Reading side-chain changes in a nanobody against a RES domain protein

An arginine stands out from a helix of the Mycobacteriales RES domain-containing protein, offering a binder both a charge and a long stem to lean on. Beside it lies a hydrophobic patch, and the site also includes a cluster of aspartates. All structures and outcomes here are computed, with no affinity measured.

Target: MPLPAGTELWRIHHEIYAANAMNPTPRPTIPGGARFDSLTGDYAYIYLGDSPEAAVAETLCRDLAVTARPRLVPRARISGRVLSRLTVITEMTMIALHGPHLSAVGQDTWLTKSDPSDYVHTRTWAHALFAAAPSADGLVYRCRHNEDRFAWMLATNPTLTIHPALNVDSDDSVPLQSTIGLVLVERMLAHYNATLASTV

Starting nanobody: QVQLVESGGGMVQPGGSLRLSCAASGFPFSRKSMSWVRRAPGKGPEWVSDIIWYDDLTWYADSVKGRFTISRDNAKNTLYLQMNSLKPEDTALYYCARRIHLEENGFRHWGQGTQVTVSS

This is the structural model for those sequences.
Amino acid sequence: MPLPAGTELWRIHHEIYAANAMNPTPRPTIPGGARFDSLTGDYAYIYLGDSPEAAVAETLCRDLAVTARPRLVPRARISGRVLSRLTVITEMTMIALHGPHLSAVGQDTWLTKSDPSDYVHTRTWAHALFAAAPSADGLVYRCRHNEDRFAWMLATNPTLTIHPALNVDSDDSVPLQSTIGLVLVERMLAHYNATLASTV
Amino acid sequence: QVQLVESGGGMVQPGGSLRLSCAASGFPFSRKSMSWVRRAPGKGPEWVSDIIWYDDLTWYADSVKGRFTISRDNAKNTLYLQMNSLKPEDTALYYCARRIHLEENGFRHWGQGTQVTVSS
């Protein structure tokens, strides 16, 4: 499945890293890390959403309980964080993990919706999928907390510190602790029946 | 090449109204945050209002809140400032600019400005 040049993608990241910086860290265990991190460091990885709301879902909401009650997001989750827009400048090829494509790879929504306790197993699946499709540049799947939105995990040679197919205009970035950033975060969290925890 | 061209300025009596326009070209206008900034005689730039790339949310300086309204027409690539209940202290050269959120007073691509003069 193609990810075309010109596509806009969104990421919440720590201000000390470029928005297109790759994560090379091996993640063989839990807790810590995300669903498709490399177990061994055989690939570096980056996670992106199709919108600001998807970036919020995948970064600030990922660990929220599935409940009808309003949820609180710790303020530590936005400390030093920036919301950035990225542009795809080179077409990439994705392994699709949504709709009928999940069935085609021998999986169901467990692969994309399971909670962090399963991440050693979902990471094992990511390695197997890339071994079966060595020309693939990443995975595309629906956000755990937002079925209308897509998330991407892009994988590269672990020696690359910056993704060569992603361009960043830092003039578009918004610090989440700024006055405007706090309004945007609260507005986007409201979609998920969530809000920032009190400062006390 | 990015261009911002302001218009709609003029002379008006206190209590009057003006609508400023800013024609934008050379960038994806609807995807960017935009600002009005003004420069009174002998003073530095003063931020007036923002319209943000997310949901066209708006913010205003306290000195203009309730009197000025920022808006835009993305189909025409045009930014507006409706100025009501004008006061002599609103006399300034008004600029539109692209808003940069990483800096407190971050602006790019200033136009030439349009003069607003409020006097009896």

Numbering is sequential along each chain. Substitutions are always in the binder, and residues numbered above 120 always belong to the target. Each variant is built on the best design so far, the baseline, and compared with it.

The first variant combines K32Y in CDR1 with L102S in CDR3. K32 forms salt bridges with D169 and D172, while L102 rests against S170, S173 and P175. The pair has a neutral influence on predicted binding. Both new residues only graze the target, suggesting that the old contacts are dispensable.

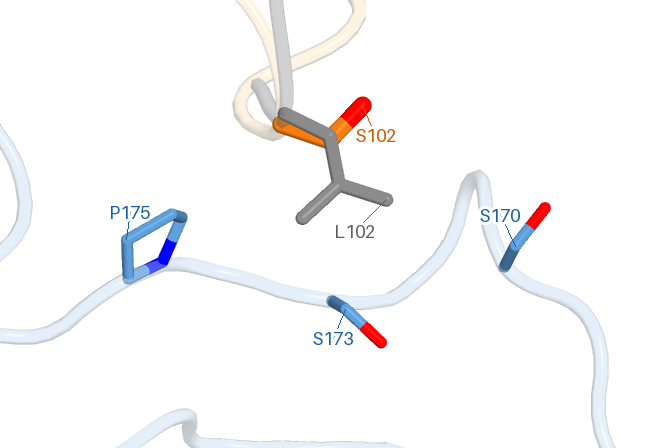
L102S near target S170, S173 and P175, with the old side chain gray, the new one orange and the target blue. These views use one predicted model apiece and draw its polar contacts as dashes; the text counts only contacts that most of the models share.

Next come R31E and, in CDR2, I52Y. R31 pairs with target E8 and makes a backbone hydrogen bond to target R85; I52 touches I180. The substitutions produce a large predicted loss, and no reliable pose emerges. Charge repulsion at E8 or crowding by tyrosine could be responsible.

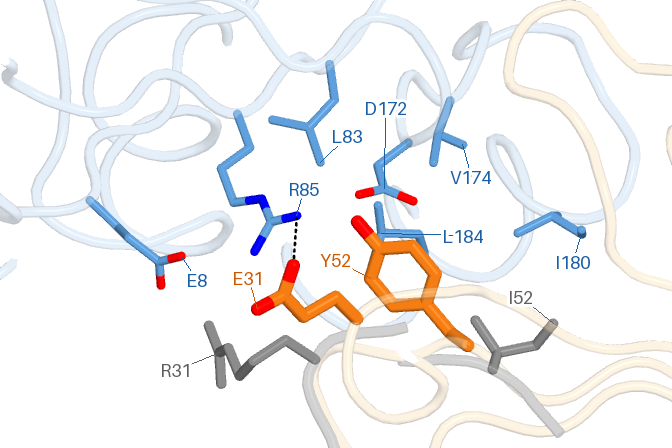
R31E and I52Y with target E8, R85, I180 and L184.

R31K, Y54R and I100T span all three loops. Y54 nestles among target P52, E53, L184, R187 and M188, hydrogen-bonding to E53, and I100 touches D171. With these in place, modelled binding is far weaker. The pose is uncertain, but arginine may fit poorly where an aromatic ring sat.

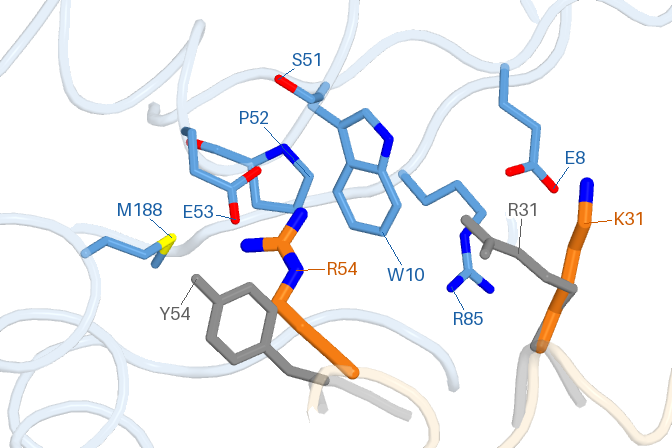
Y54R and R31K overlaid on the baseline pose, near target E8, P52, E53 and M188.

K32Y returns with L57I, H101F and L102R. L57 lies against R187, and H101 against V174. This variant is predicted to bind about equally. I57 keeps the R187 contact, F101 shifts to I180 and R102 hydrogen-bonds to S170, perhaps offsetting salt bridges lost at binder positions 32 and 98.

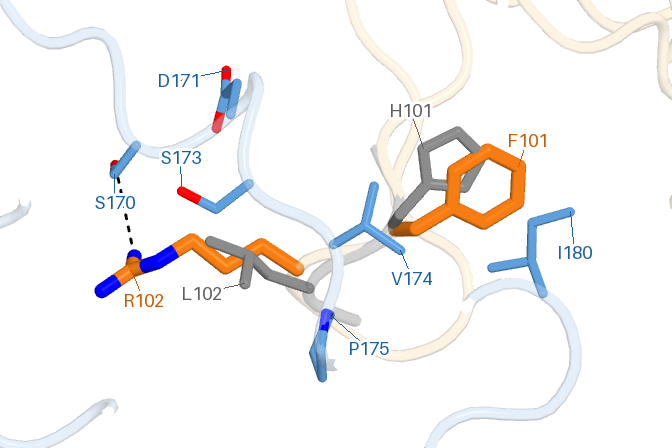
L102R and H101F with target S170, V174 and I180.

Now consider D50T, L57K, R98Q and I100P. D50 grazes I180, while R98 bridges to D169 and D172. This is one to drop, with far worse predicted binding and no dependable pose. Plausibly, glutamine forfeits charge pairing, lysine repels R187 or proline distorts CDR3.

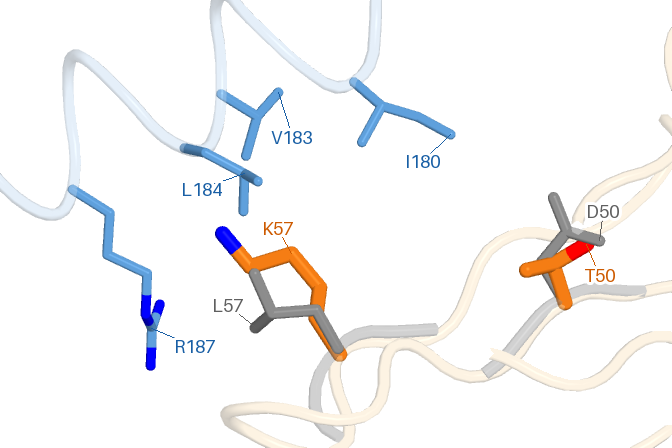
L57K and D50T overlaid on the baseline pose, near target I180 and R187.

D55Y, R98K and R108K all alter salt-bridging residues: D55 pairs with R187, and the arginines with the aspartate cluster. The set strongly disfavors modelled binding, leaving the pose unresolved. Only D55Y removes a charge, making it a suspect, though lysine may also miss arginine's contacts.

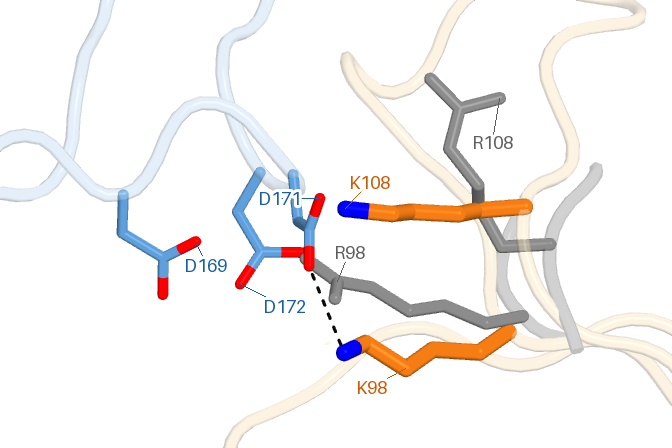
R98K and R108K with target D169, D171 and D172.

D50Q and I100A change residues beside I180 and D171, respectively. Introduced into the baseline, they produce a predicted loss. A100 scarcely reaches D171, and binder R98 trades D169 and D172 for D171. Lost packing may matter more, since the first variant tolerates the same trade.

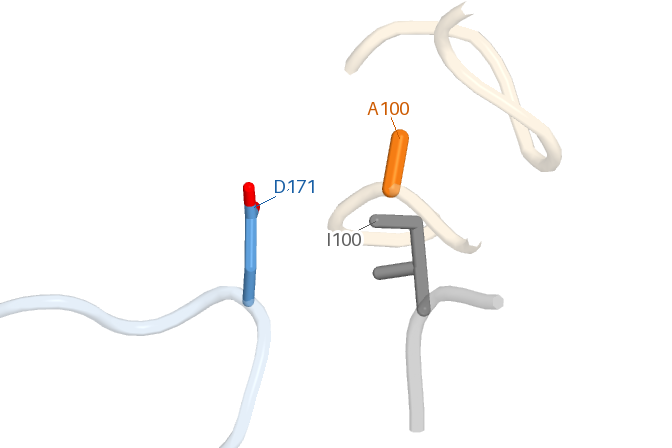
I100A beside target D171, with the old binder overlaid on the new pose.

P28A, at a CDR1 position without lasting target contact, joins K32Y and H101F. Expected binding is about the same as the baseline's. Y32 hydrogen-bonds to D169 and F101 touches both V174 and I180, which may only compensate for the lost lysine salt bridges.

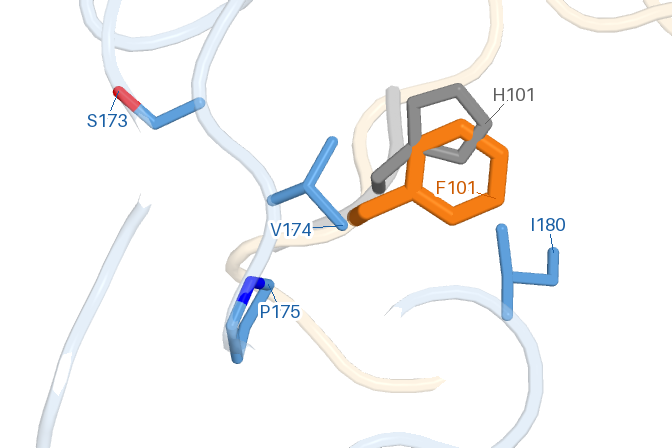
H101F with target V174 and I180.

The next variant carries I52L, R98K and R99Y. I52 meets I180, R98 engages the aspartates and R99 just brushes D171. It is predicted to bind far worse and cannot be placed reliably. R98K recurs from an earlier loss, hinting that charge alone is insufficient there, although its companions could be responsible.

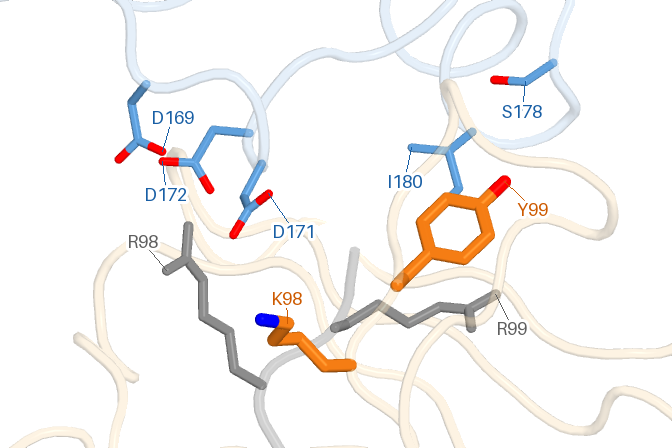
R98K and R99Y with target D169, D171 and D172.

I52M, L57I and H101F alter contacts with I180, R187 and V174, respectively. The prediction is no gain, no loss. M52 adds L184, I57 adds V183 and F101 moves to I180, so extra hydrophobic contact apparently does not guarantee improvement.

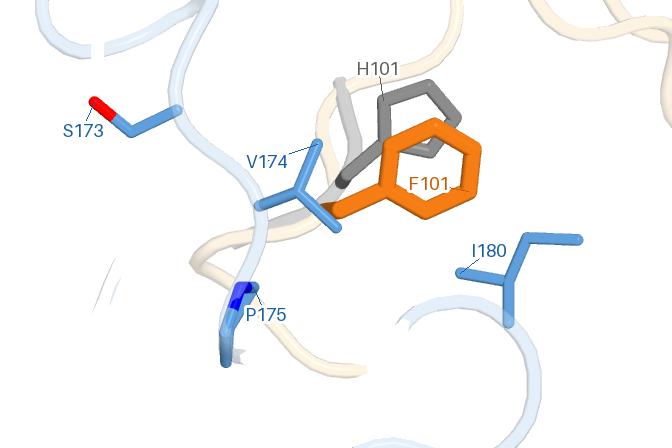
H101F near target V174, P175 and I180.

Still on the starting sequence, D55E, W59L, L102S and R108K come together. D55 pairs with R187, W59 covers V183, L102 lies along S170, S173 and P175, and R108 pairs with D171. The combination favors predicted binding, and all four substitutions enter the baseline.

The longer E55 keeps the R187 salt bridge and hydrogen-bonds to H191, despite approaching the like charge of target E53. K108 retains D171, while L59 makes little contact. Binder S102 and H101 form backbone-to-backbone hydrogen bonds with S173 and D171, respectively; binder Y54 bonds to H191, and E104 to the T179 backbone. This network may explain the gain, but no single substitution can claim it.

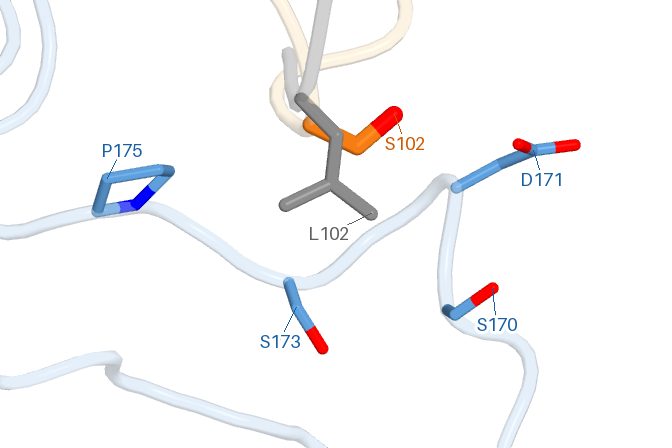
L102S with target S170, D171, S173 and P175.

Y54E and L59I follow. Y54 now hydrogen-bonds to target E53 and H191 from its pocket, while L59 skims I180. They produce a large loss in computed binding. I59 settles against I180, but E54 keeps only target P52 and L184. Replacing the ring with a negative charge near target E53 is the likely cost.

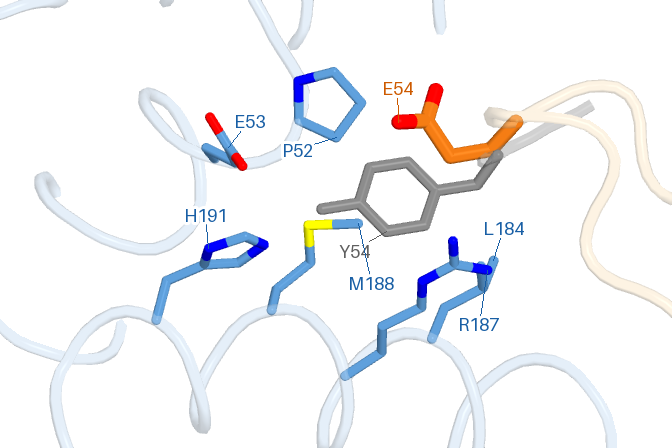
Y54E with target P52, E53, L184 and H191.

K32H, D50I, L57N and R98H replace two partners of D169 and D172, along with neighbors of I180 and R187. With these in place, predicted binding is weaker. I50 and N57 contact the helix, but both histidines largely disengage. Being shorter and mostly uncharged, they probably serve the aspartates poorly.

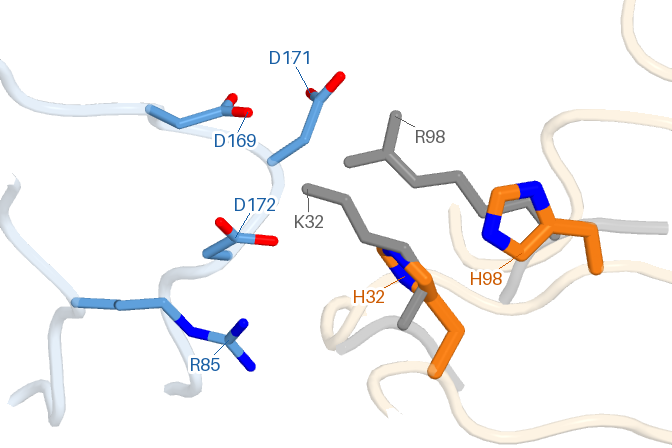
K32H and R98H with target R85, D169 and D172.

L57F and R99S change a residue lying on R187 and another now grazing I180. The variant is expected to bind worse. F57 adds V183, yet packing is lost between binder R31 and target E8, K32 and D172, and I52 and I180. The larger ring or the altered CDR3 may shift how the binder sits.

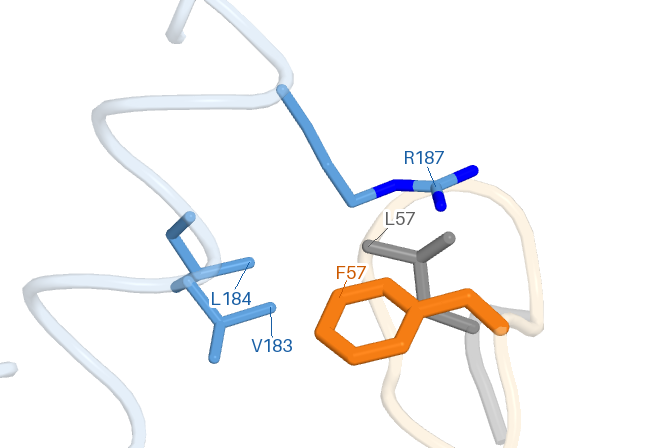
L57F with target V183, L184 and R187.

D56G and I100K come next. D56 has no persistent target contact, and I100 leans on D171. This is a keeper, predicted to bind better, and both substitutions carry forward. K100 still touches D171, and binder R99 now rests on I180. A more positive binder may suit the acidic site, though the contacts do not clearly explain the gain.

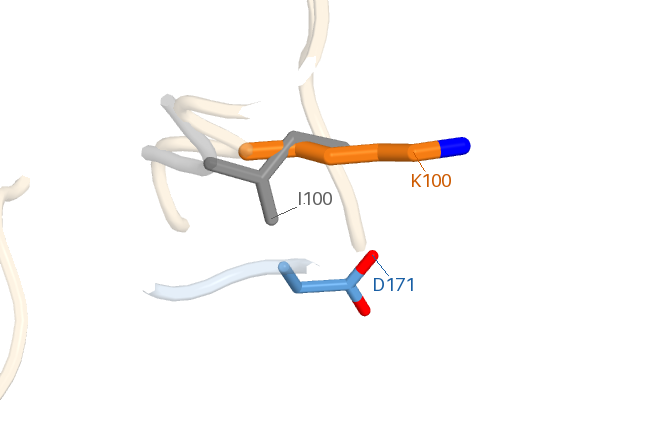
I100K beside target D171.

K32N is combined with E103V and F107Y in CDR3. K32 bridges to D169 and D172 but sits near positively charged target R85; the other two lack stable contacts. The set favors modelled binding and joins the baseline. N32 hardly meets D172, V103 and Y107 stay unengaged, and binder R98 loses D169. However, K100 gains a salt bridge to D171, and S102 a backbone hydrogen bond to it. Reduced repulsion or a resettled CDR3 could account for the result.

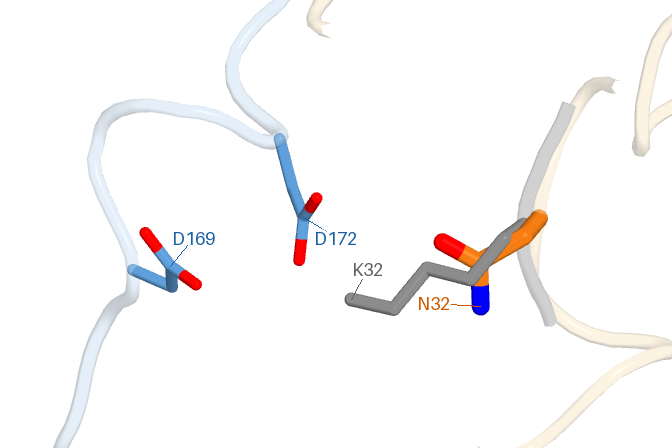
K32N with target D169 and D172.

Another variant carries D50E, Y54F, L59F and S102F. D50 skims I180, Y54 fills its pocket, L59 now touches V183, and S102 bonds to the backbones of D171 and S173. The substitutions produce a large predicted loss, with no trustworthy pose. Removing the tyrosine hydroxyl or crowding the backbone pairing are possible causes.

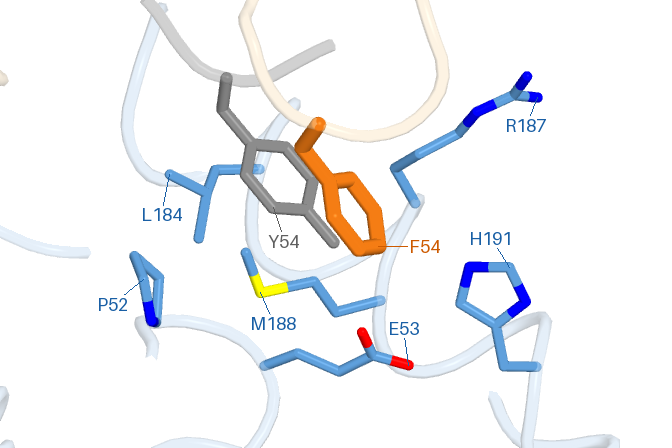
Y54F with target E53, R187 and H191.

The best design overall carries K32N, D55E, D56G, W59L, I100K, L102S, E103V, F107Y and R108K. Its interface is confidently modelled, and it is predicted to bind far better than the start.

Final nanobody: QVQLVESGGGMVQPGGSLRLSCAASGFPFSRNSMSWVRRAPGKGPEWVSDIIWYEGLTLYADSVKGRFTISRDNAKNTLYLQMNSLKPEDTALYYCARRKHSVENGYKHWGQGTQVTVSS

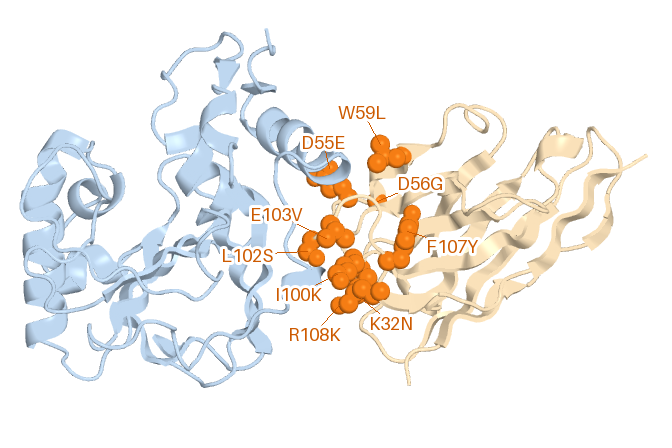
The final complex, with the target pale blue, the binder pale orange and substituted side chains as orange spheres.

For this target, the predictions favor a CDR2 anchored by tyrosine at 54, its ring in the pocket and its hydroxyl available to target E53 and H191. Beside it, binder W53 covers target P52 and L83, and glutamate at 55 reaches R187 and H191. Medium-sized hydrophobic residues at 52, 57 and 59 suffice for the helix face of I180, V183 and L184. In CDR1, arginine at 31 pairs with target E8.

In CDR3, the predictions favor lysines at 100 and 108 facing the aspartates, H101 and a small serine at 102 pairing with the target backbone, and E104 hydrogen-bonding to T179. They argue against replacing binder R31, D50, Y54 or R98: every such variant fares worse, although none isolates one substitution, and D50 and R98 are not prominent contacts in the final model. Above all, they discourage putting a charge in the tyrosine pocket or stripping positive charge from the CDR3 face that meets the aspartates.